Client: The target is YybR, a putative bacterial HTH-type transcriptional regulator: MKKQDFSGWQCSVARTADLIGDWWTPLVLRDASRGVQTFDGFCDSLGISRNTLTQRLNRLVAEGLMQREAYNDRPKRYRYLLTEKGMDFVPVLLSMAAWGDKWLFDNAPPFRLRHKSCGAELRSVVTCACCGEEVVAADLEPVGTQECLPTYPEPKG

The starting design is a 92-residue minibinder: SQKEKDVFIENLKEGFENYLWVREDLAAARKAREEKGGDEAAIAKEKKTEKDLNEVAPDLIDDLRLFLSQYGSKDEAGKAALAWLKFVLANQ

Structure prediction before any mutation:
């Protein structure tokens, strides 16, 4: 079945969802952030089919979130590494995990991280870069007062 | 996407070139082993290159089939992928 196409939307969330495409892609990025680098390593860690993984890695390379690198000349063997763009997705994964820990695991996280700088078990929050306060939806408003603010994007196809 | 297709066909080209190198290495290793008899280094080289071929060829076949199923064989990339698939299958 054909997926909804968000590529023409003027919405960062929709465009990110379009790029990610499905739920395997965030999990590939998660495991890459945890040090998995080889095709077989991803297959083993995720239980993902070979064909699906090939398609997801090709997309991630094509979109610049990962790069494919030869690490042996003859025969060539390959690994997949996060780019700077790919590494910048890690905070998105942390936010997903924070929400899941609270609502799906009743504040009993199945996977815990330690923040090395302060020694505490990590609790990820979104803060305003200007004032440092934790962001809540009720304390947000659009910039501007004009009716020409972006509306729901035009459908594609 | 076209970018995704371009990544895939370039990876397949590299995979096919790698396959050809491993085949050449195996043929040379077999000839050298036959010429040197029971030489331990020659036997080990032949076994390593046989293992390399057995790892490379099936994965390349699967990837070529996936590309053709996704994109067909009618444009230049598809024609190349089909030719590579036919070559690998004929030489297994």
């Amino acid at each position: 079945m054909k997926k909804q196409d968000f590529s023409g939307w003027q919405c960062s969330v929709a465009r990110t969802a379009d790029l990610i495409g499905d739920w395997w892609t965030p999990l590939v990025l998660r495991d890459a952030s945890r040090g998995v680098q080889t095709f077989d390593g991803f297959c083993d860690s995720l239980g993902i089919s070979r064909n699906t993984l090939t398609q997801r890695l090709n997309r991630l390379v094509a979109e610049g979130l990962m790069q494919r690198e030869a690490y042996n000349d003859r025969p060539k063997r390959y690994r997949y590494l996060l780019t700077e763009k790919g590494m910048d997705f890690v905070p998105v994964l942390l936010s997903m995990a924070a929400w899941g820990d609270k609502w799906l695991f009743d504040n009993a996280p199945p996977f815990r991280l330690r923040h090395k700088s302060c020694g505490a078990e990590l609790r990820s929050v979104v803060t305003c870069a200007c004032c440092g306060e934790e962001v809540v939806a009720a304390d947000l408003e659009p910039v501007g007062t004009q009716e020409c603010l972006p509306t729901y994007p035009e459908p594609k196809g | 996407s076209q970018k995704e297709k371009d990544v895939f066909i370039e990876n397949l080209k590299e995979g096919f070139e790698n396959y050809l190198w491993v085949r050449e290495d195996l043929a040379a290793a077999r000839k050298a082993r036959e010429e040197k008899g029971g030489d331990e280094a020659a036997i080990a080289k032949e076994k390593k290159t046989e293992k390399d071929l057995n790892e490379v060829a099936p994965d390349l076949i699967d990837d070529l089939r996936l590309f053709l199923s996704q994109y067909g064989s009618k444009d230049e990339a598809g024609k190349a992928a089909l030719a590579w698939l036919k070559f690998v299958l004929a030489n297994q």

How does it sit on the target?

Consultant: The structures and binding effects here, however plausible, are computed rather than measured. Two binder helices form the interface. On helix 1, K3, E4, E14 and D25 make salt bridges with target E63, R59, R68 and R74 respectively. V7 and F8 rest on the target helix around N58, while N18, W21 and V22 meet the target loop from R74 to K76. On helix 2, D52 and E55 pair with target R77, D59 and D63 pair with target R50, and L66 and Q70 lie against target Q55.

Client: What is the predicted binding consequence of the first step, V22W with L66Y?

Consultant: Decline, and a large one. Binder V22 rests on target P75, and L66 fits against target N51, T54 and Q55. The aromatic replacements may be too bulky, but the variant has no reliable placement to confirm that.

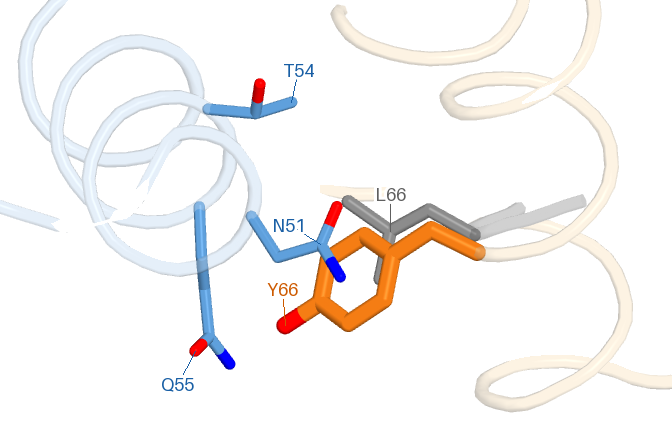
L66Y is shown with target N51, T54 and Q55, the old side chain in gray, the new in orange and the target residues in blue. These views use one predicted model apiece and draw its polar contacts as dashes; the text counts only contacts that most of the models share.

Client: Does D52Q with D63W lose or gain affinity relative to the running best, still the starting design?

Consultant: It loses a great deal of predicted affinity. These helix 2 aspartates pair with target R77 and R50, and neither replacement is charged. Losing that attraction may be why no convincing complex emerges.

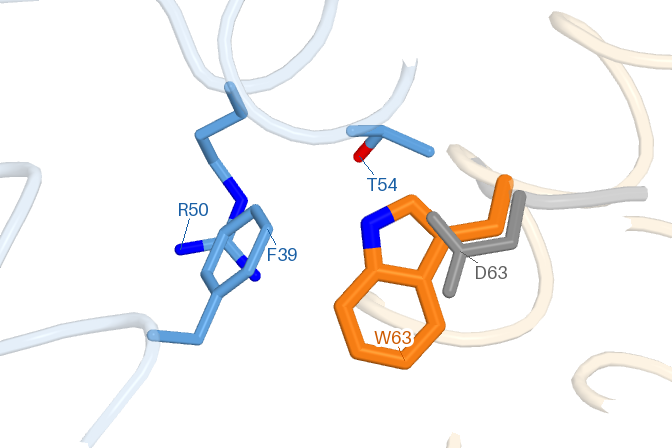
D63W is shown with target F39, R50 and T54.

Client: True or false: N18D with D52F strengthens binding.

Consultant: False; predicted binding gets far weaker, and the docking is uncertain. Binder N18 hydrogen-bonds to the backbone of target K76, and D52 pairs with target R77. Aspartate lacks asparagine's hydrogen-bond donor and phenylalanine cannot form a salt bridge, so either could be responsible.

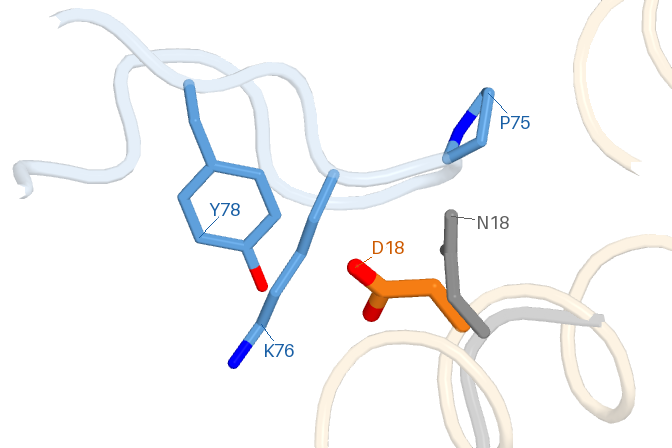
N18D is laid onto the earlier design's pose beside target P75, K76 and Y78.

Client: How does binding shift, if at all, with Q70M and K74S?

Consultant: It shifts upward in the prediction, making this the running best, and both mutations carry forward. On helix 2, M70 lies against target Q55 just as the glutamine does. Binder position 74, in a loop, has no lasting target contact before or after. Methionine may offer a better nonpolar surface, but the contacts do not explain the gain or single out either mutation.

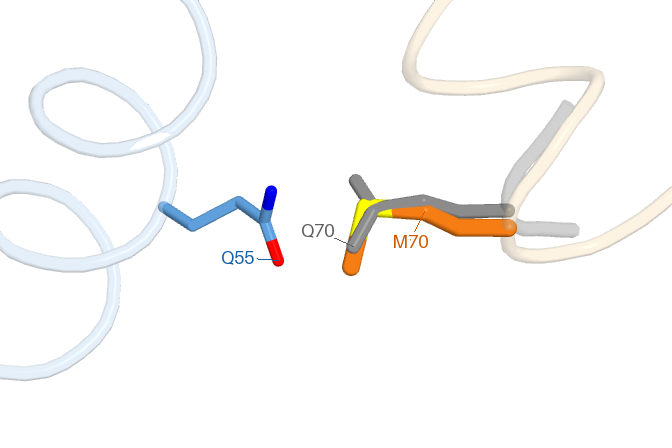
Q70M is shown with target Q55.

Client: Give me a verdict on the effect of F8I with E55N.

Consultant: Decline, predicted to be steep. Binder F8 covers target T54 and N58, while E55 starts out paired with target R77. This step trades a flat ring for a branched side chain and removes a charge, leaving no dependable binding arrangement.

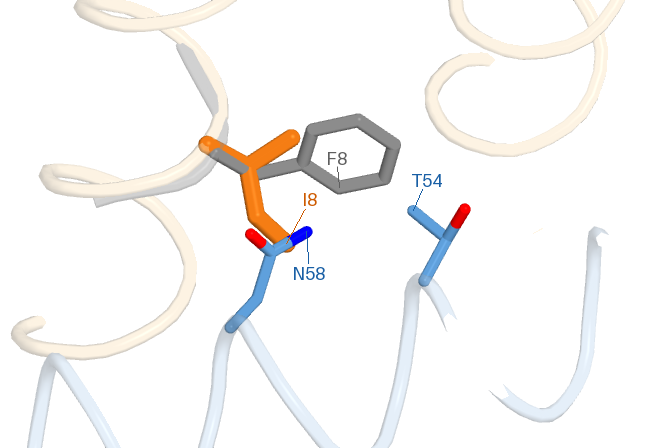
F8I is shown with target T54 and N58.

Client: Is affinity lost or gained with F8H and N11W?

Consultant: Predicted affinity is lost. On helix 1, H8 gains a hydrogen bond to target N58 but leaves T54. Binder W11 spreads over target L57, N58, V61, R68 and Y80, giving up N11's hydrogen bonds to N58 and R68. The wider contact apparently does not repay those losses.

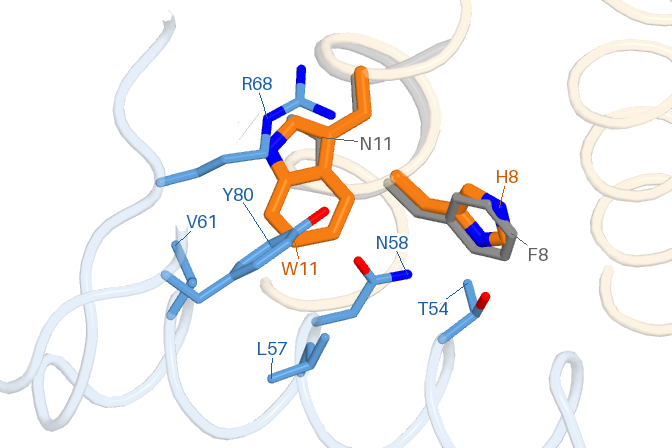
N11W and F8H are shown with target T54, L57, N58, V61, R68 and Y80.

Client: True or false: E4L with E24A tightens binding.

Consultant: False; modelled binding weakens. Binder L4 lies against target N58 and R59 but cannot keep E4's salt bridge to R59. Position 24, also on helix 1, makes no consistent target contact either way, so the lost bridge is the likelier cause, though it is not isolated.

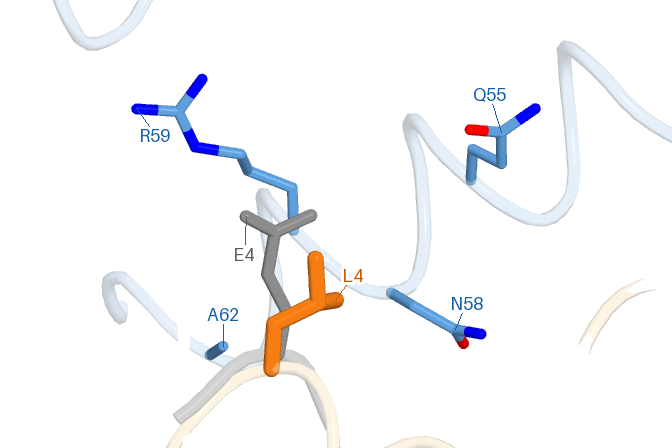
E4L is shown with target Q55, N58, R59 and A62.

Client: Which way, if any, does binding move with E4F and D25W?

Consultant: Sharply downward, by prediction. The salt bridges to target R59 and R74 both disappear. Binder F4 reaches target R59, A62 and E63, but W25 finds no stable partner, and binder M70 comes away from target Q55. Aromatic bulk seems a poor substitute for these charge pairs.

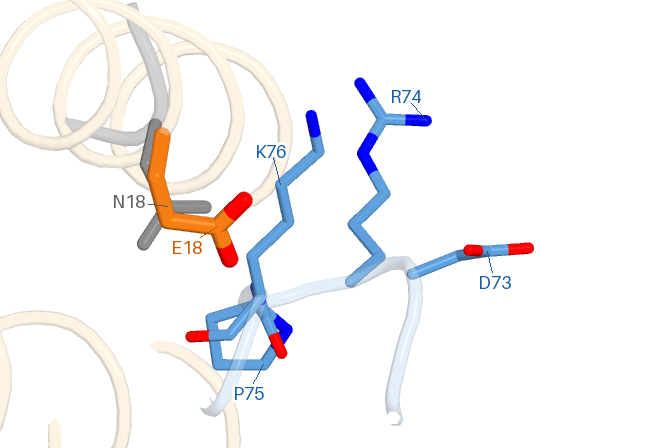
N18E is laid onto the earlier design's pose beside target D73, R74, P75 and K76.

Client: That passes over a step that comes just before E4F with D25W. What does N18E with D62W do?

Consultant: Decline, a large predicted one, with no trustworthy placement. Binder N18 fits against target P75 and K76, and the longer, charged glutamate may spoil its backbone hydrogen bond. Binder D62, on helix 2, has no regular target contact, so the tryptophan's part is unclear.

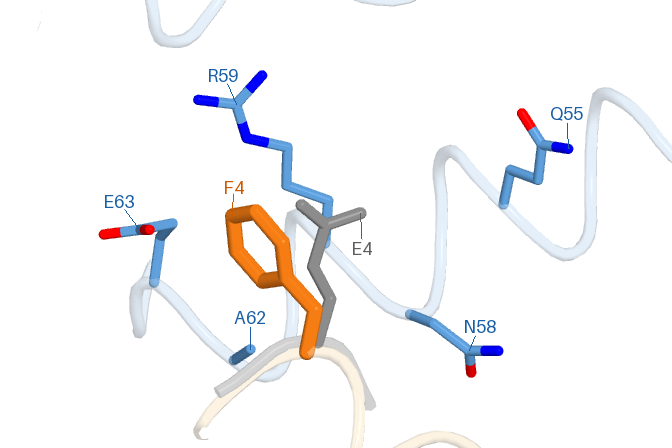
E4F is shown with target Q55, N58, R59, A62 and E63.

Client: After those two steps, does E4Q with D59W lose or gain affinity against the running best?

Consultant: It loses computed affinity. Binder Q4 hydrogen-bonds to the backbone of target Q55, and W59 lies against target F39, D40 and R50. Both positions give up their salt bridges, to target R59 and R50, and a new one between binder D62 and target R50 apparently does not compensate.

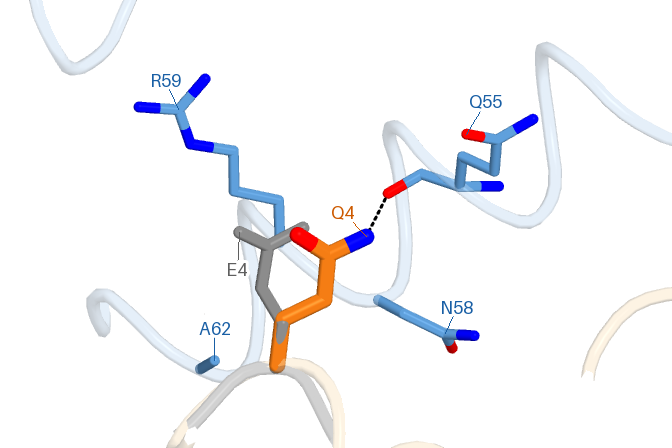
E4Q is shown with target Q55, N58, R59 and A62.

Client: True or false: K3F with E4Y improves binding.

Consultant: False; binding is expected to be much weaker. Binder K3 and E4 meet the opposite charges of target E63 and R59. Aromatic rings remove both pairings from the start of helix 1, plausibly explaining why the variant has no well-defined position.

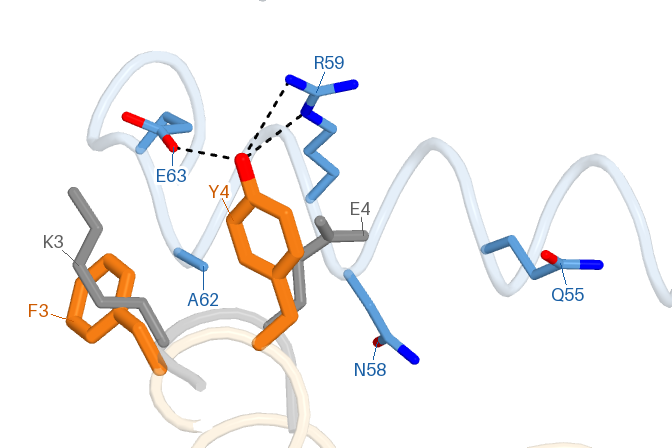
E4Y and K3F are shown with target Q55, N58, R59, A62 and E63.

Client: Does binding shift with E4K and N11E?

Consultant: It shifts far downward in the prediction, with no credible complex. Lysine would put a positive charge where binder E4 pairs with target R59. Glutamate at binder position 11 might attract target R68, but it replaces an amide that already hydrogen-bonds to both N58 and R68.

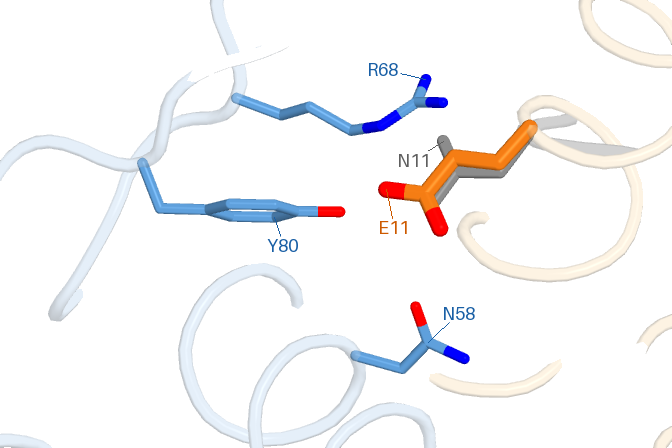
N11E is laid onto the earlier design's pose beside target N58, R68 and Y80.

Client: Sum up D52K with D63K.

Consultant: Decline, and the predicted drop is large. In the running best, D52 rests on target P75 and D63 only grazes target T54. Still, both sit near target arginines, R77 and R50, so lysines are probably repelled. The variant's own contacts are too uncertain to read.

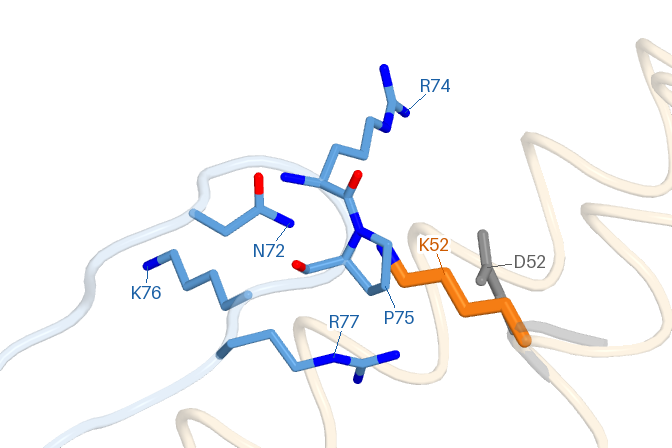
D52K is laid onto the earlier design's pose beside target N72, R74, P75, K76 and R77.

Client: Is N18S with D59N a gain or a loss of affinity?

Consultant: Neither; predicted affinity is about the same, so the running best stays. Binder S18 keeps the hydrogen bond to the target K76 backbone but leaves P75, which binder V56 now touches. Binder N59 stays against target R50 without the salt bridge. These small polar replacements seem to preserve enough of the fit.

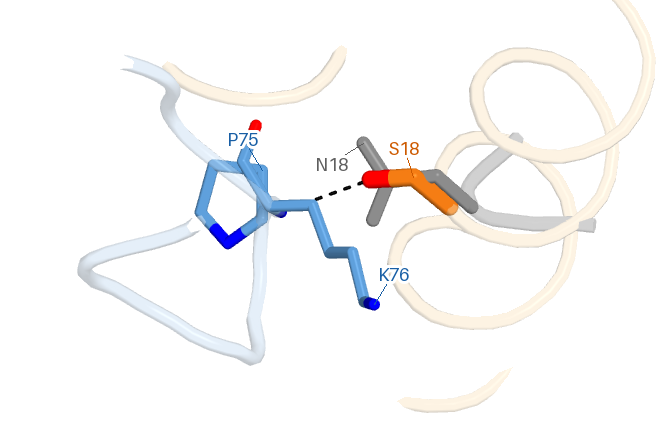
N18S is shown with target P75 and K76.

Client: True or false: F8N with D63N strengthens binding.

Consultant: False; computed binding falls a long way. Binder N8 still touches target N58 but loses the ring's contact with T54, while N63 turns a glancing contact with target T54 into a hydrogen bond. Every step replacing F8 fares worse, which suggests the ring matters, although it never changes alone.

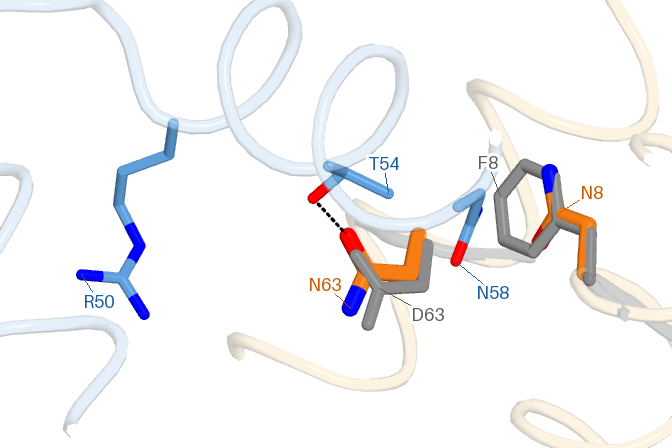
F8N and D63N are shown with target R50, T54 and N58.

Client: How does binding respond to E14I with M70L?

Consultant: It drops steeply in the prediction. On helix 1, E14 has a salt bridge to target R68 and a hydrogen bond to Y78, whereas I14 merely leans on Y78. Binder L70 still meets target Q55, and binder D52 loses target P75. The missing polar contacts are the likeliest cause.

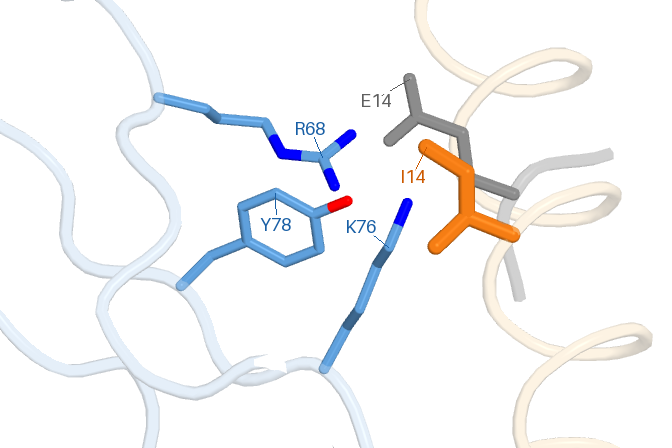
E14I is shown with target R68, K76 and Y78.

Client: What verdict describes W21A with D59N?

Consultant: Improvement, as predicted, and both mutations join the running best. Binder W21 only brushes target D73, R74 and K76, whereas the small A21 settles against R74. Binder N59 trades the salt bridge with target R50 for hydrogen bonds, one involving backbone. The gain comes despite binder E55 nearing the like-charged target D40. D59N brings no gain alongside N18S, which hints that trimming the tryptophan helps, but neither mutation appears alone.

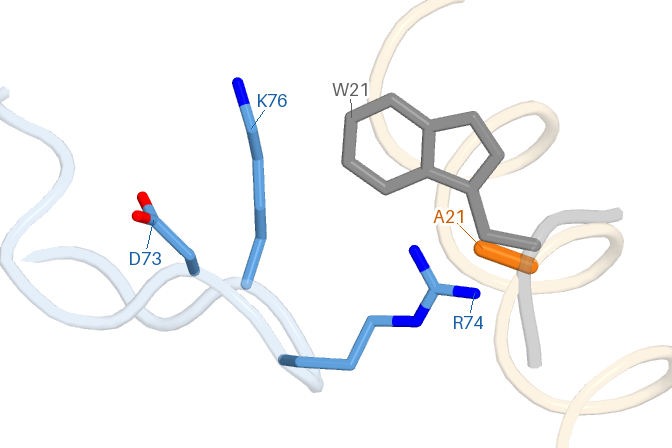
W21A is shown with target D73, R74 and K76.

Client: Does K3R with E10Q lose or gain affinity?

Consultant: Neither, by prediction, so it is not kept. Binder R3 exchanges K3's salt bridge with target E63 for a hydrogen bond to the backbone of target A62, perhaps an even trade. Position 10 on helix 1 has no persistent target contact in either form.

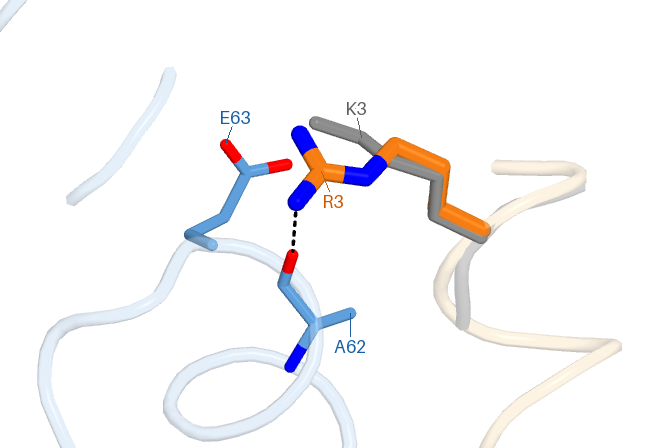
K3R is shown with target A62 and E63.

Client: Which design is best overall?

Consultant: The one carrying W21A, D59N, Q70M and K74S, predicted to bind far better than the start through a confidently modelled interface: SQKEKDVFIENLKEGFENYLAVREDLAAARKAREEKGGDEAAIAKEKKTEKDLNEVAPNLIDDLRLFLSMYGSSDEAGKAALAWLKFVLANQ

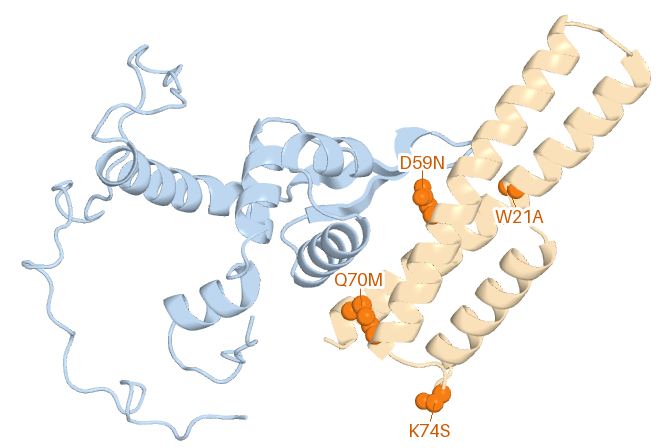
The final complex is shown with the target in pale blue, the binder in pale orange and the side chains that differ from the start as orange spheres.

Client: What does this target want from a binder?

Consultant: The predictions favor acidic side chains facing its arginines: binder E14 at target R68, D25 at R74, D52 and E55 at R77, and D63 at R50. They also favor binder E4 beside target R59, although that pair no longer forms a salt bridge in the final design. Binder position 3 suits lysine or arginine.

Compact polar residues suit the hydrogen-bonding sites, with asparagine at binder positions 11 and 59, and asparagine or possibly serine at 18. Nonpolar contact comes from binder V7, F8, L66 and M70 on the target helix, and from the small A21 and V22 on the target loop.

Since the mutations come in pairs, each preference is an inference. The predictions argue against lysines facing target arginines, replacing binder F8, acids at binder position 18, and large aromatics in place of salt bridges or hydrogen bonds.